Side-chain requirements of an antibody interface with a bacterial acylphosphatase

A protein surface that mixes charged side chains, exposed backbone and small nonpolar patches poses a chemical problem: a binder must cover the nonpolar groups while compensating the polar ones for the water they lose. Such a site on a bacterial acylphosphatase was the target of the antibody Fv examined here. All structures and effects on binding were predicted by computation, and none was measured in an experiment.

Target sequence: MARARFVVQGRVQGVGFRWFVLREARRLGLVGVARNLADGTVEVLAEGRDEAVAELARALSRGPSMAQVERVDKSDLPREVNLPNSFETD

Starting Fv: VH: DVQLVESGGGLVQPGGSRKLSCSASGFTFSDHEMHWVRQAPEKGLEWVAYINAGGGGAYYADTVKGRFTISRDDPKNTLFLQMTSLRSEDTAMYYCVRLPVDTPNGLTDFWGQGTTLTVSS VL: DIVMTQATSSVPVTPGESVSISCRSSKSNKYLSLYQSLYWFLQRPGQSPQLLIYRASNRASGVPDRFSGSGSGTAFTLTISRLEAEDVGVYYCMQNLNRQVTFGAGTKLELK

The two are predicted to dock like this:
Amino acid sequence: MARARFVVQGRVQGVGFRWFVLREARRLGLVGVARNLADGTVEVLAEGRDEAVAELARALSRGPSMAQVERVDKSDLPREVNLPNSFETD
Amino acid sequence: DVQLVESGGGLVQPGGSRKLSCSASGFTFSDHEMHWVRQAPEKGLEWVAYINAGGGGAYYADTVKGRFTISRDDPKNTLFLQMTSLRSEDTAMYYCVRLPVDTPNGLTDFWGQGTTLTVSS
Amino acid sequence: DIVMTQATSSVPVTPGESVSISCRSSKSNKYLSLYQSLYWFLQRPGQSPQLLIYRASNRASGVPDRFSGSGSGTAFTLTISRLEAEDVGVYYCMQNLNRQVTFGAGTKLELK
């Protein structure tokens, strides 16, 4: 079981990125959220099997066809952060 | 129309086993997490278990952990609850539930009509 | 685990009045700093439960505007204005976080 925070930089807002993440996360059986941050990045919080979180990380580096992903920063997600029981967008 | 129809309840002896089924229609079953919620006679609602849409995870209330197994057959649009080591306190109406998800037209839920399990000597 | 408490088990009511029902959680239901994982359900006599309010304050599809939800963090309220006879039944709060789902014990509204 892994808990991770991803911050995705590049041309990633307004290009269907959060919907792309939602589809991938649900296919992988992950819970969490994808949201736009004020600095132009997309934040992804995810929890699930180690293999599923790793596959999500690879999907984030690709992104949907209209995105240009420049960088994906991964960090551990603190235990005190509440996550929903599904995968949502904000 | 979304429909959830539970079956498989009835009378069972303590220590026995029973498998509940829920037939789903009117939506893409494989896209949704699914839940079992139970209600003992003249008591409140108690969540039992859920299973993720991707099939990657199943989660249980502490009261049933180790005795109950939630599963799904997506090609058949069917949710299951395998129950073992049944106790009198498992006597309840069991509901199949699709809990709230965002839709373009707002958020709602769907509940079946329930199937009654009675655990008694 | 998060415990959901509805301190009042029963409230006698008269059609036309306004009624408030309280729910408390043992830990904050906030997620994403903006959202509250707090849901209200109504179970009318002989029926399955139905969703009234999601994320503390949003009415579910088809729910009349006399139902409203408020509160944040650990304290939440469902208010029914201009109560109708069909509004009798048991009201449950629920939270849906951290791979657990928890219902309150319920508050029954019944005609005087």

Numbering ran sequentially along each chain, without an antibody numbering scheme. Each candidate was made from the parent sequence, the best design up to that point.

The first candidate, heavy-chain D102->E/light-chain Y31->L, was inferior to the parent sequence by the score. Light-chain Y31 had rested against target N82 and P84, whereas heavy-chain D102 had no steady partner. Leucine lacks the broad aromatic face that suits a proline, but the candidate could not be placed reliably on the target, and the two effects were not separated.

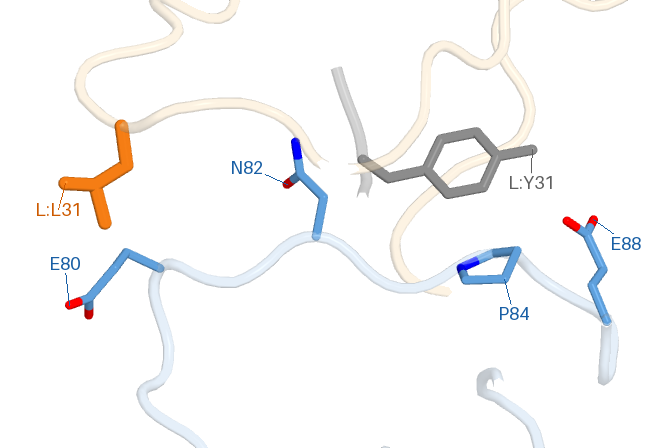
Light-chain Y31->L overlaid on the parent pose near target N82, P84 and E88, with the old side chain gray, the new one orange and target residues blue. The close-ups each come from a single predicted structure, whose polar contacts are dashed; a bond that most other predictions lack is treated as absent in the text.

Light-chain N29->M/N98->I was computed to be strongly unfavorable. Light-chain N29 had only grazed target N82, but light-chain N98 had hydrogen-bonded to target N82, L83 and N85, using both side chain and backbone. No dependable pose emerged. Since isoleucine cannot reproduce the bonds of a side-chain amide, position 98 was the likelier cause, although it was not changed alone.

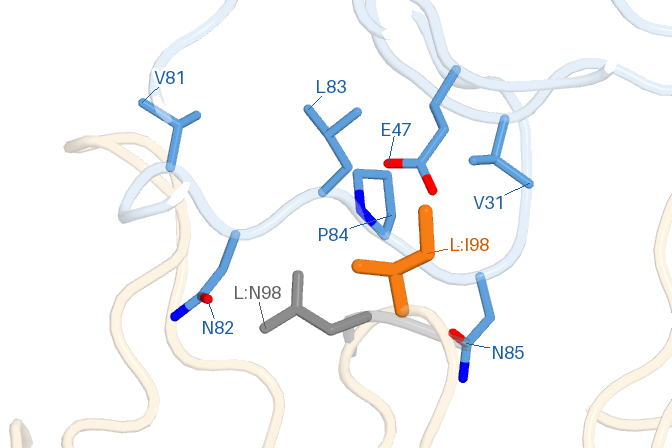
Light-chain N98->I beside target N82, L83, P84 and N85.

Heavy-chain D102->E alone was predicted to be deleterious. The aspartate, in CDR-H3, had no persistent contact to lose, and the position of the glutamate was uncertain, so the contacts offered no explanation.

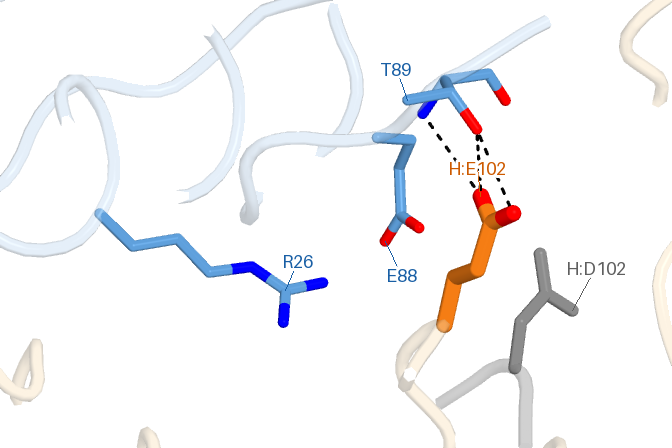
Heavy-chain D102->E with target R26, E88 and T89.

Light-chain L32->I was inferior by the score. The leucine, in CDR-L1, had packed against V33 on a target strand. Isoleucine is similarly hydrophobic but branches nearer the backbone, which may have spoiled the fit; the modelled complex was too uncertain to confirm this.

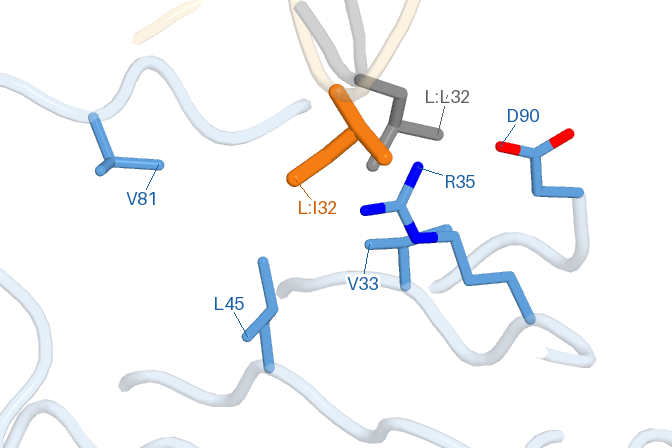
Light-chain L32->I with target V33, R35, L45 and D90.

At the neighboring position, light-chain S33->L was computed to be unfavorable. The serine had lightly touched target R35, and the candidate had no well-defined pose. A larger, nonpolar group was plausibly a poor neighbor for the charged arginine.

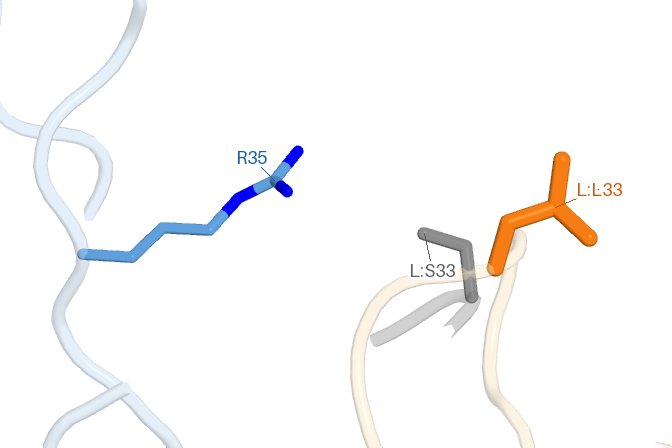
Light-chain S33->L beside target R35.

The CDR-L3 pair, light-chain N96->R/L97->Q, was predicted to be deleterious. The asparagine had packed against and hydrogen-bonded to target N85, while the leucine had leaned on target N82. Either the long arginine or the polar glutamine could have disturbed recognition of this loop, but their contacts could not be assigned.

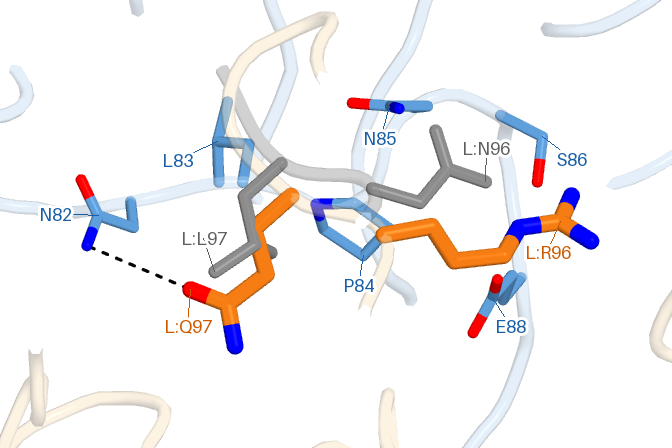
Light-chain N96->R/L97->Q along target N82 to S86.

Heavy-chain V101->A/light-chain L32->T was far superior by the score and became the parent sequence. The threonine retained packing against target V33 and added a hydrogen bond to target D90, as befits a side chain with both a methyl and a hydroxyl. Elsewhere, heavy-chain P104 gained contact with target W19, and light-chain Y31 with target E88. Neither valine nor alanine at heavy-chain position 101 touched the target steadily, yet the smaller residue might have let CDR-H3 settle differently. The gain could therefore be credited only to the pair.

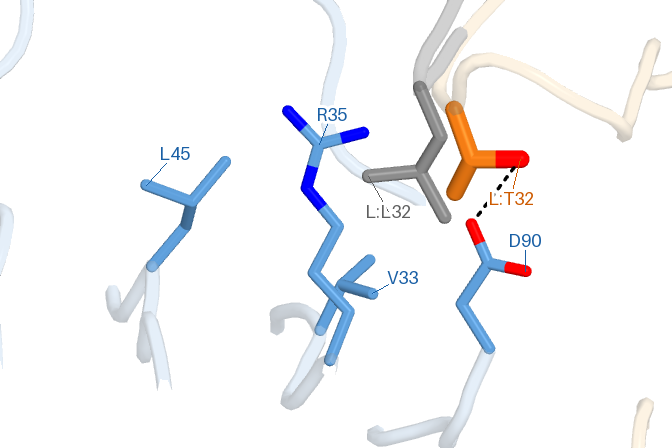
Light-chain L32->T with target V33, R35, L45 and D90.

Light-chain S33->L, repeated in this background, was computed to be strongly unfavorable. Again a glancing contact with target R35 gave way to an unreliable pose. The agreement between backgrounds suggested that leucine was too bulky or too nonpolar here.

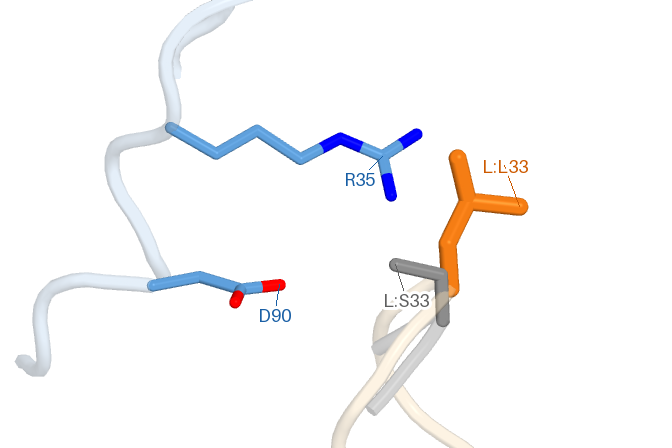
Light-chain S33->L near target R35 and D90.

For light-chain T32->K, the predicted effect was severely deleterious. Threonine had engaged both target V33 and D90, whereas the lysine candidate could not be positioned with confidence. Lysine might in principle pair with the aspartate, but its length and the nearby positive charge of target R35 may have prevented this.

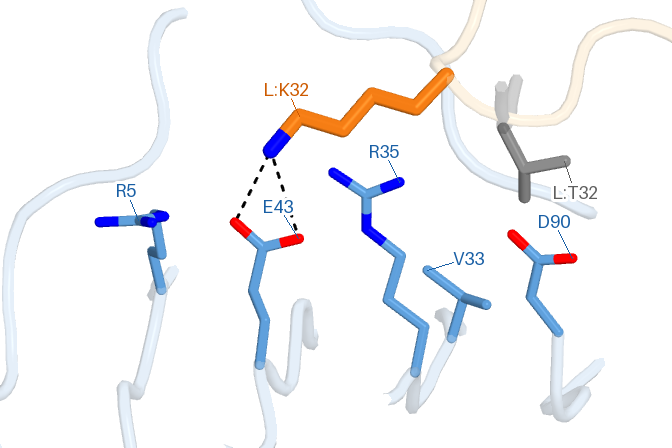
Light-chain T32->K among target R5, V33, R35, E43 and D90.

Light-chain K30->L was far inferior by the score. The lysine had hydrogen-bonded to target N82 through its backbone, and leucine kept that bond. The contacts thus left this large penalty unexplained.

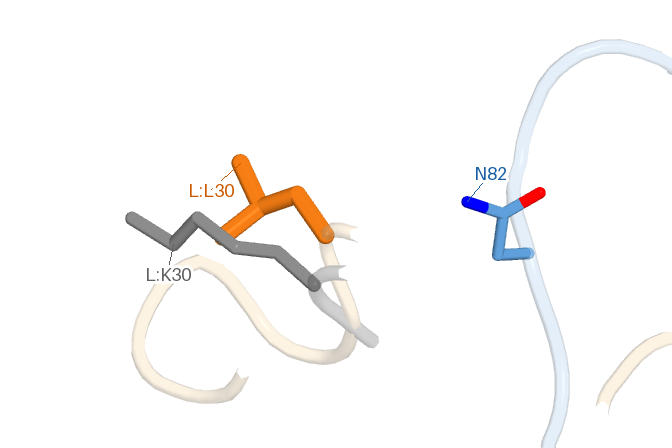
Light-chain K30->L beside target N82.

Light-chain L97->Y was computed to be highly unfavorable. Tyrosine preserved the contact with target N82 and reached target P84, which light-chain Y35 now also touched. However, light-chain Y31 lost its packing against both target residues, and light-chain K30 lost its backbone bond to target N82. The larger ring apparently won its contacts by displacing part of CDR-L1.

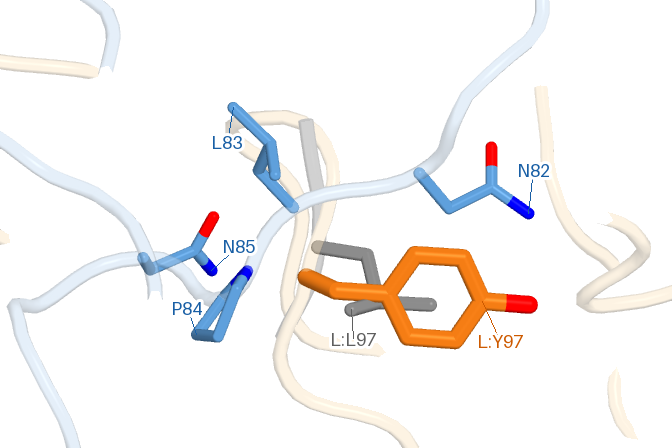
Light-chain L97->Y with target N82, L83, P84 and N85.

Light-chain Q100->H was predicted to be approximately neutral and was not carried forward. The backbone hydrogen bond to target N85 persisted, consistent with a contact that depended little on the side chain. An added backbone bond between light-chain N96 and target N85 brought no evident advantage.

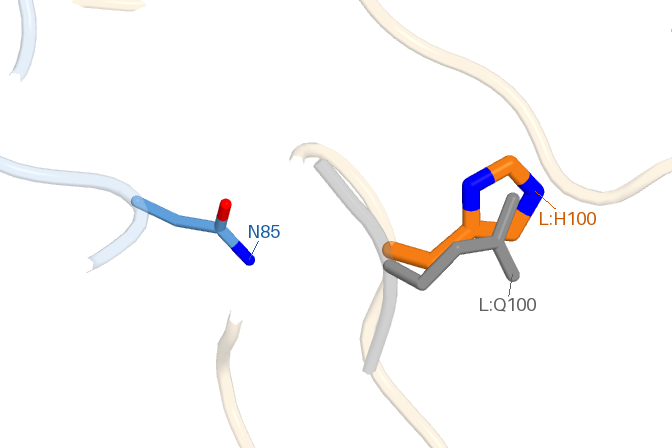
Light-chain Q100->H beside target N85.

Heavy-chain D102->E, now made alongside heavy-chain A101 and light-chain T32, was predicted to be beneficial and was retained. In this parent sequence the aspartate packed against target E88. Glutamate, longer by one methylene, kept that contact, hydrogen-bonded to both the side chain and backbone of target T89, and bonded through its own backbone to target R26. Hydrogen bonds also appeared between the heavy-chain G55 backbone and target R49, and between light-chain Y35 and the target T89 backbone. Because the same replacement had been unfavorable in the starting Fv, the intervening pair had presumably positioned the loop so that extra reach became useful.

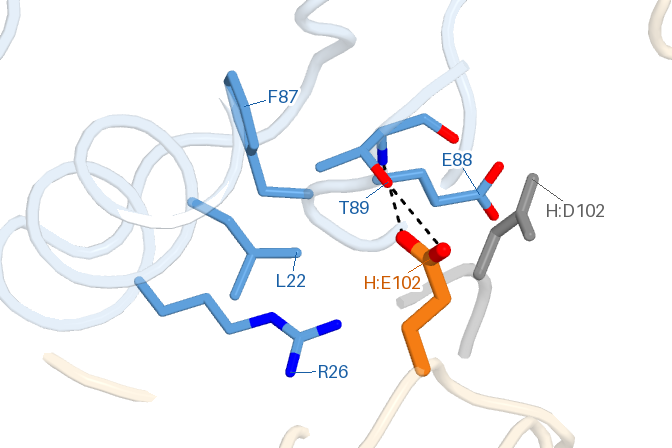
Heavy-chain D102->E near target R26, E88 and T89, with the earlier binder overlaid on the new pose.

Heavy-chain N52->Y was superior by the score and entered the parent sequence. The asparagine had merely brushed target G29, V31 and N85. Tyrosine packed against target G29, L30, V31 and S86 and hydrogen-bonded to the backbone of target L30 and F87. Nearby, heavy-chain E33, Y50 and G54 gained hydrogen bonds to target S86, N85 and G29, respectively. The ring seemingly filled underused space while its hydroxyl satisfied exposed backbone.

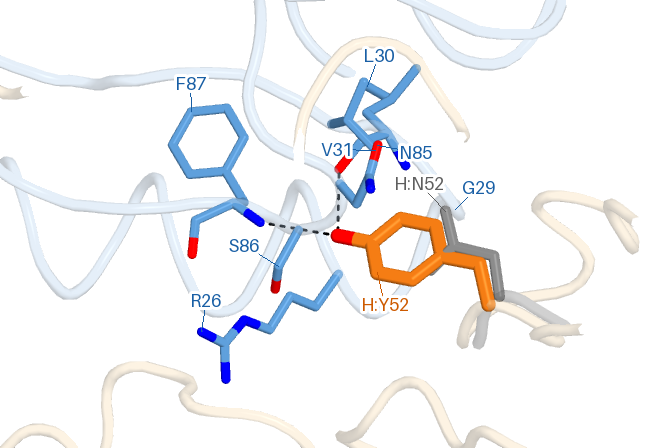
Heavy-chain N52->Y with target G29, L30, V31, S86 and F87.

Light-chain R99->I was predicted to be strongly deleterious. Arginine had formed a salt bridge with target E47, packed against target V31 and made a backbone bond to target N85. No trustworthy pose was obtained with isoleucine, whose lack of charge and reach was the probable cause.

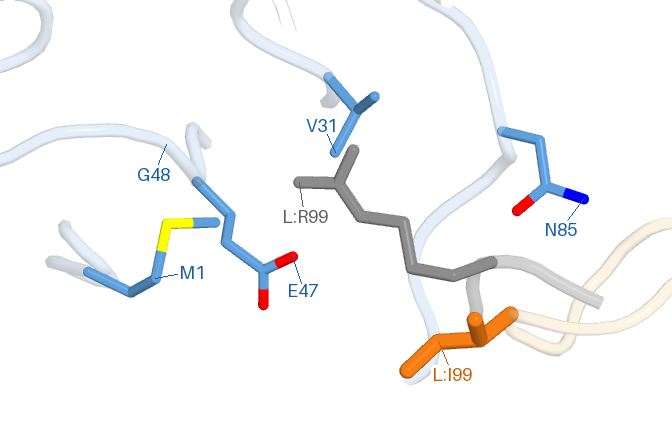
Light-chain R99->I overlaid on the parent pose near target M1, V31, E47 and N85.

The best design overall combined heavy-chain N52->Y/V101->A/D102->E with light-chain L32->T. It was far superior to the starting Fv by the score, and its interface was predicted with confidence.

Final Fv: VH: DVQLVESGGGLVQPGGSRKLSCSASGFTFSDHEMHWVRQAPEKGLEWVAYIYAGGGGAYYADTVKGRFTISRDDPKNTLFLQMTSLRSEDTAMYYCVRLPAETPNGLTDFWGQGTTLTVSS VL: DIVMTQATSSVPVTPGESVSISCRSSKSNKYTSLYQSLYWFLQRPGQSPQLLIYRASNRASGVPDRFSGSGSGTAFTLTISRLEAEDVGVYYCMQNLNRQVTFGAGTKLELK

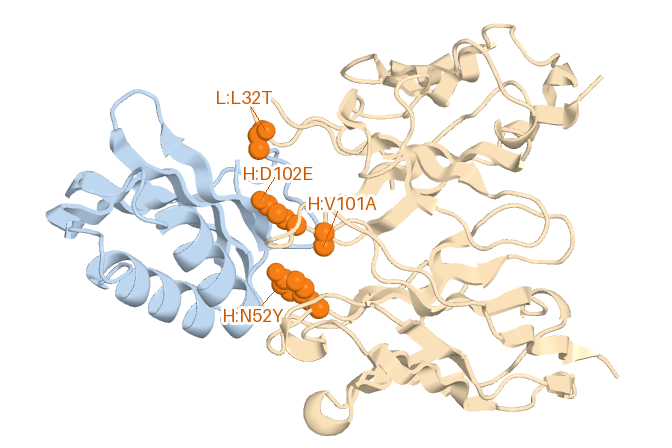
The final complex, with the target pale blue, the binder pale orange and side chains that differ from the start as orange spheres.

Taken together, the predictions favored a light chain that held the target loop from N82 to N85 through backbone bonds, the amides of light-chain N96 and N98, and packing by light-chain Y31 and L97. Light-chain R99 and R55 supplied positive partners for target E47 and E88. The preferred additions combined packing with hydrogen bonding: tyrosine at heavy-chain 52, threonine at light-chain 32 together with alanine at heavy-chain 101, and, once that pair was present, glutamate at heavy-chain 102. In the light chain, the predictions argued against the aliphatic residues tried at K30, S33, R99 and probably N98, isoleucine or lysine at 32, and tyrosine at 97. Added bulk was favored where it reached polar partners without displacing established contacts.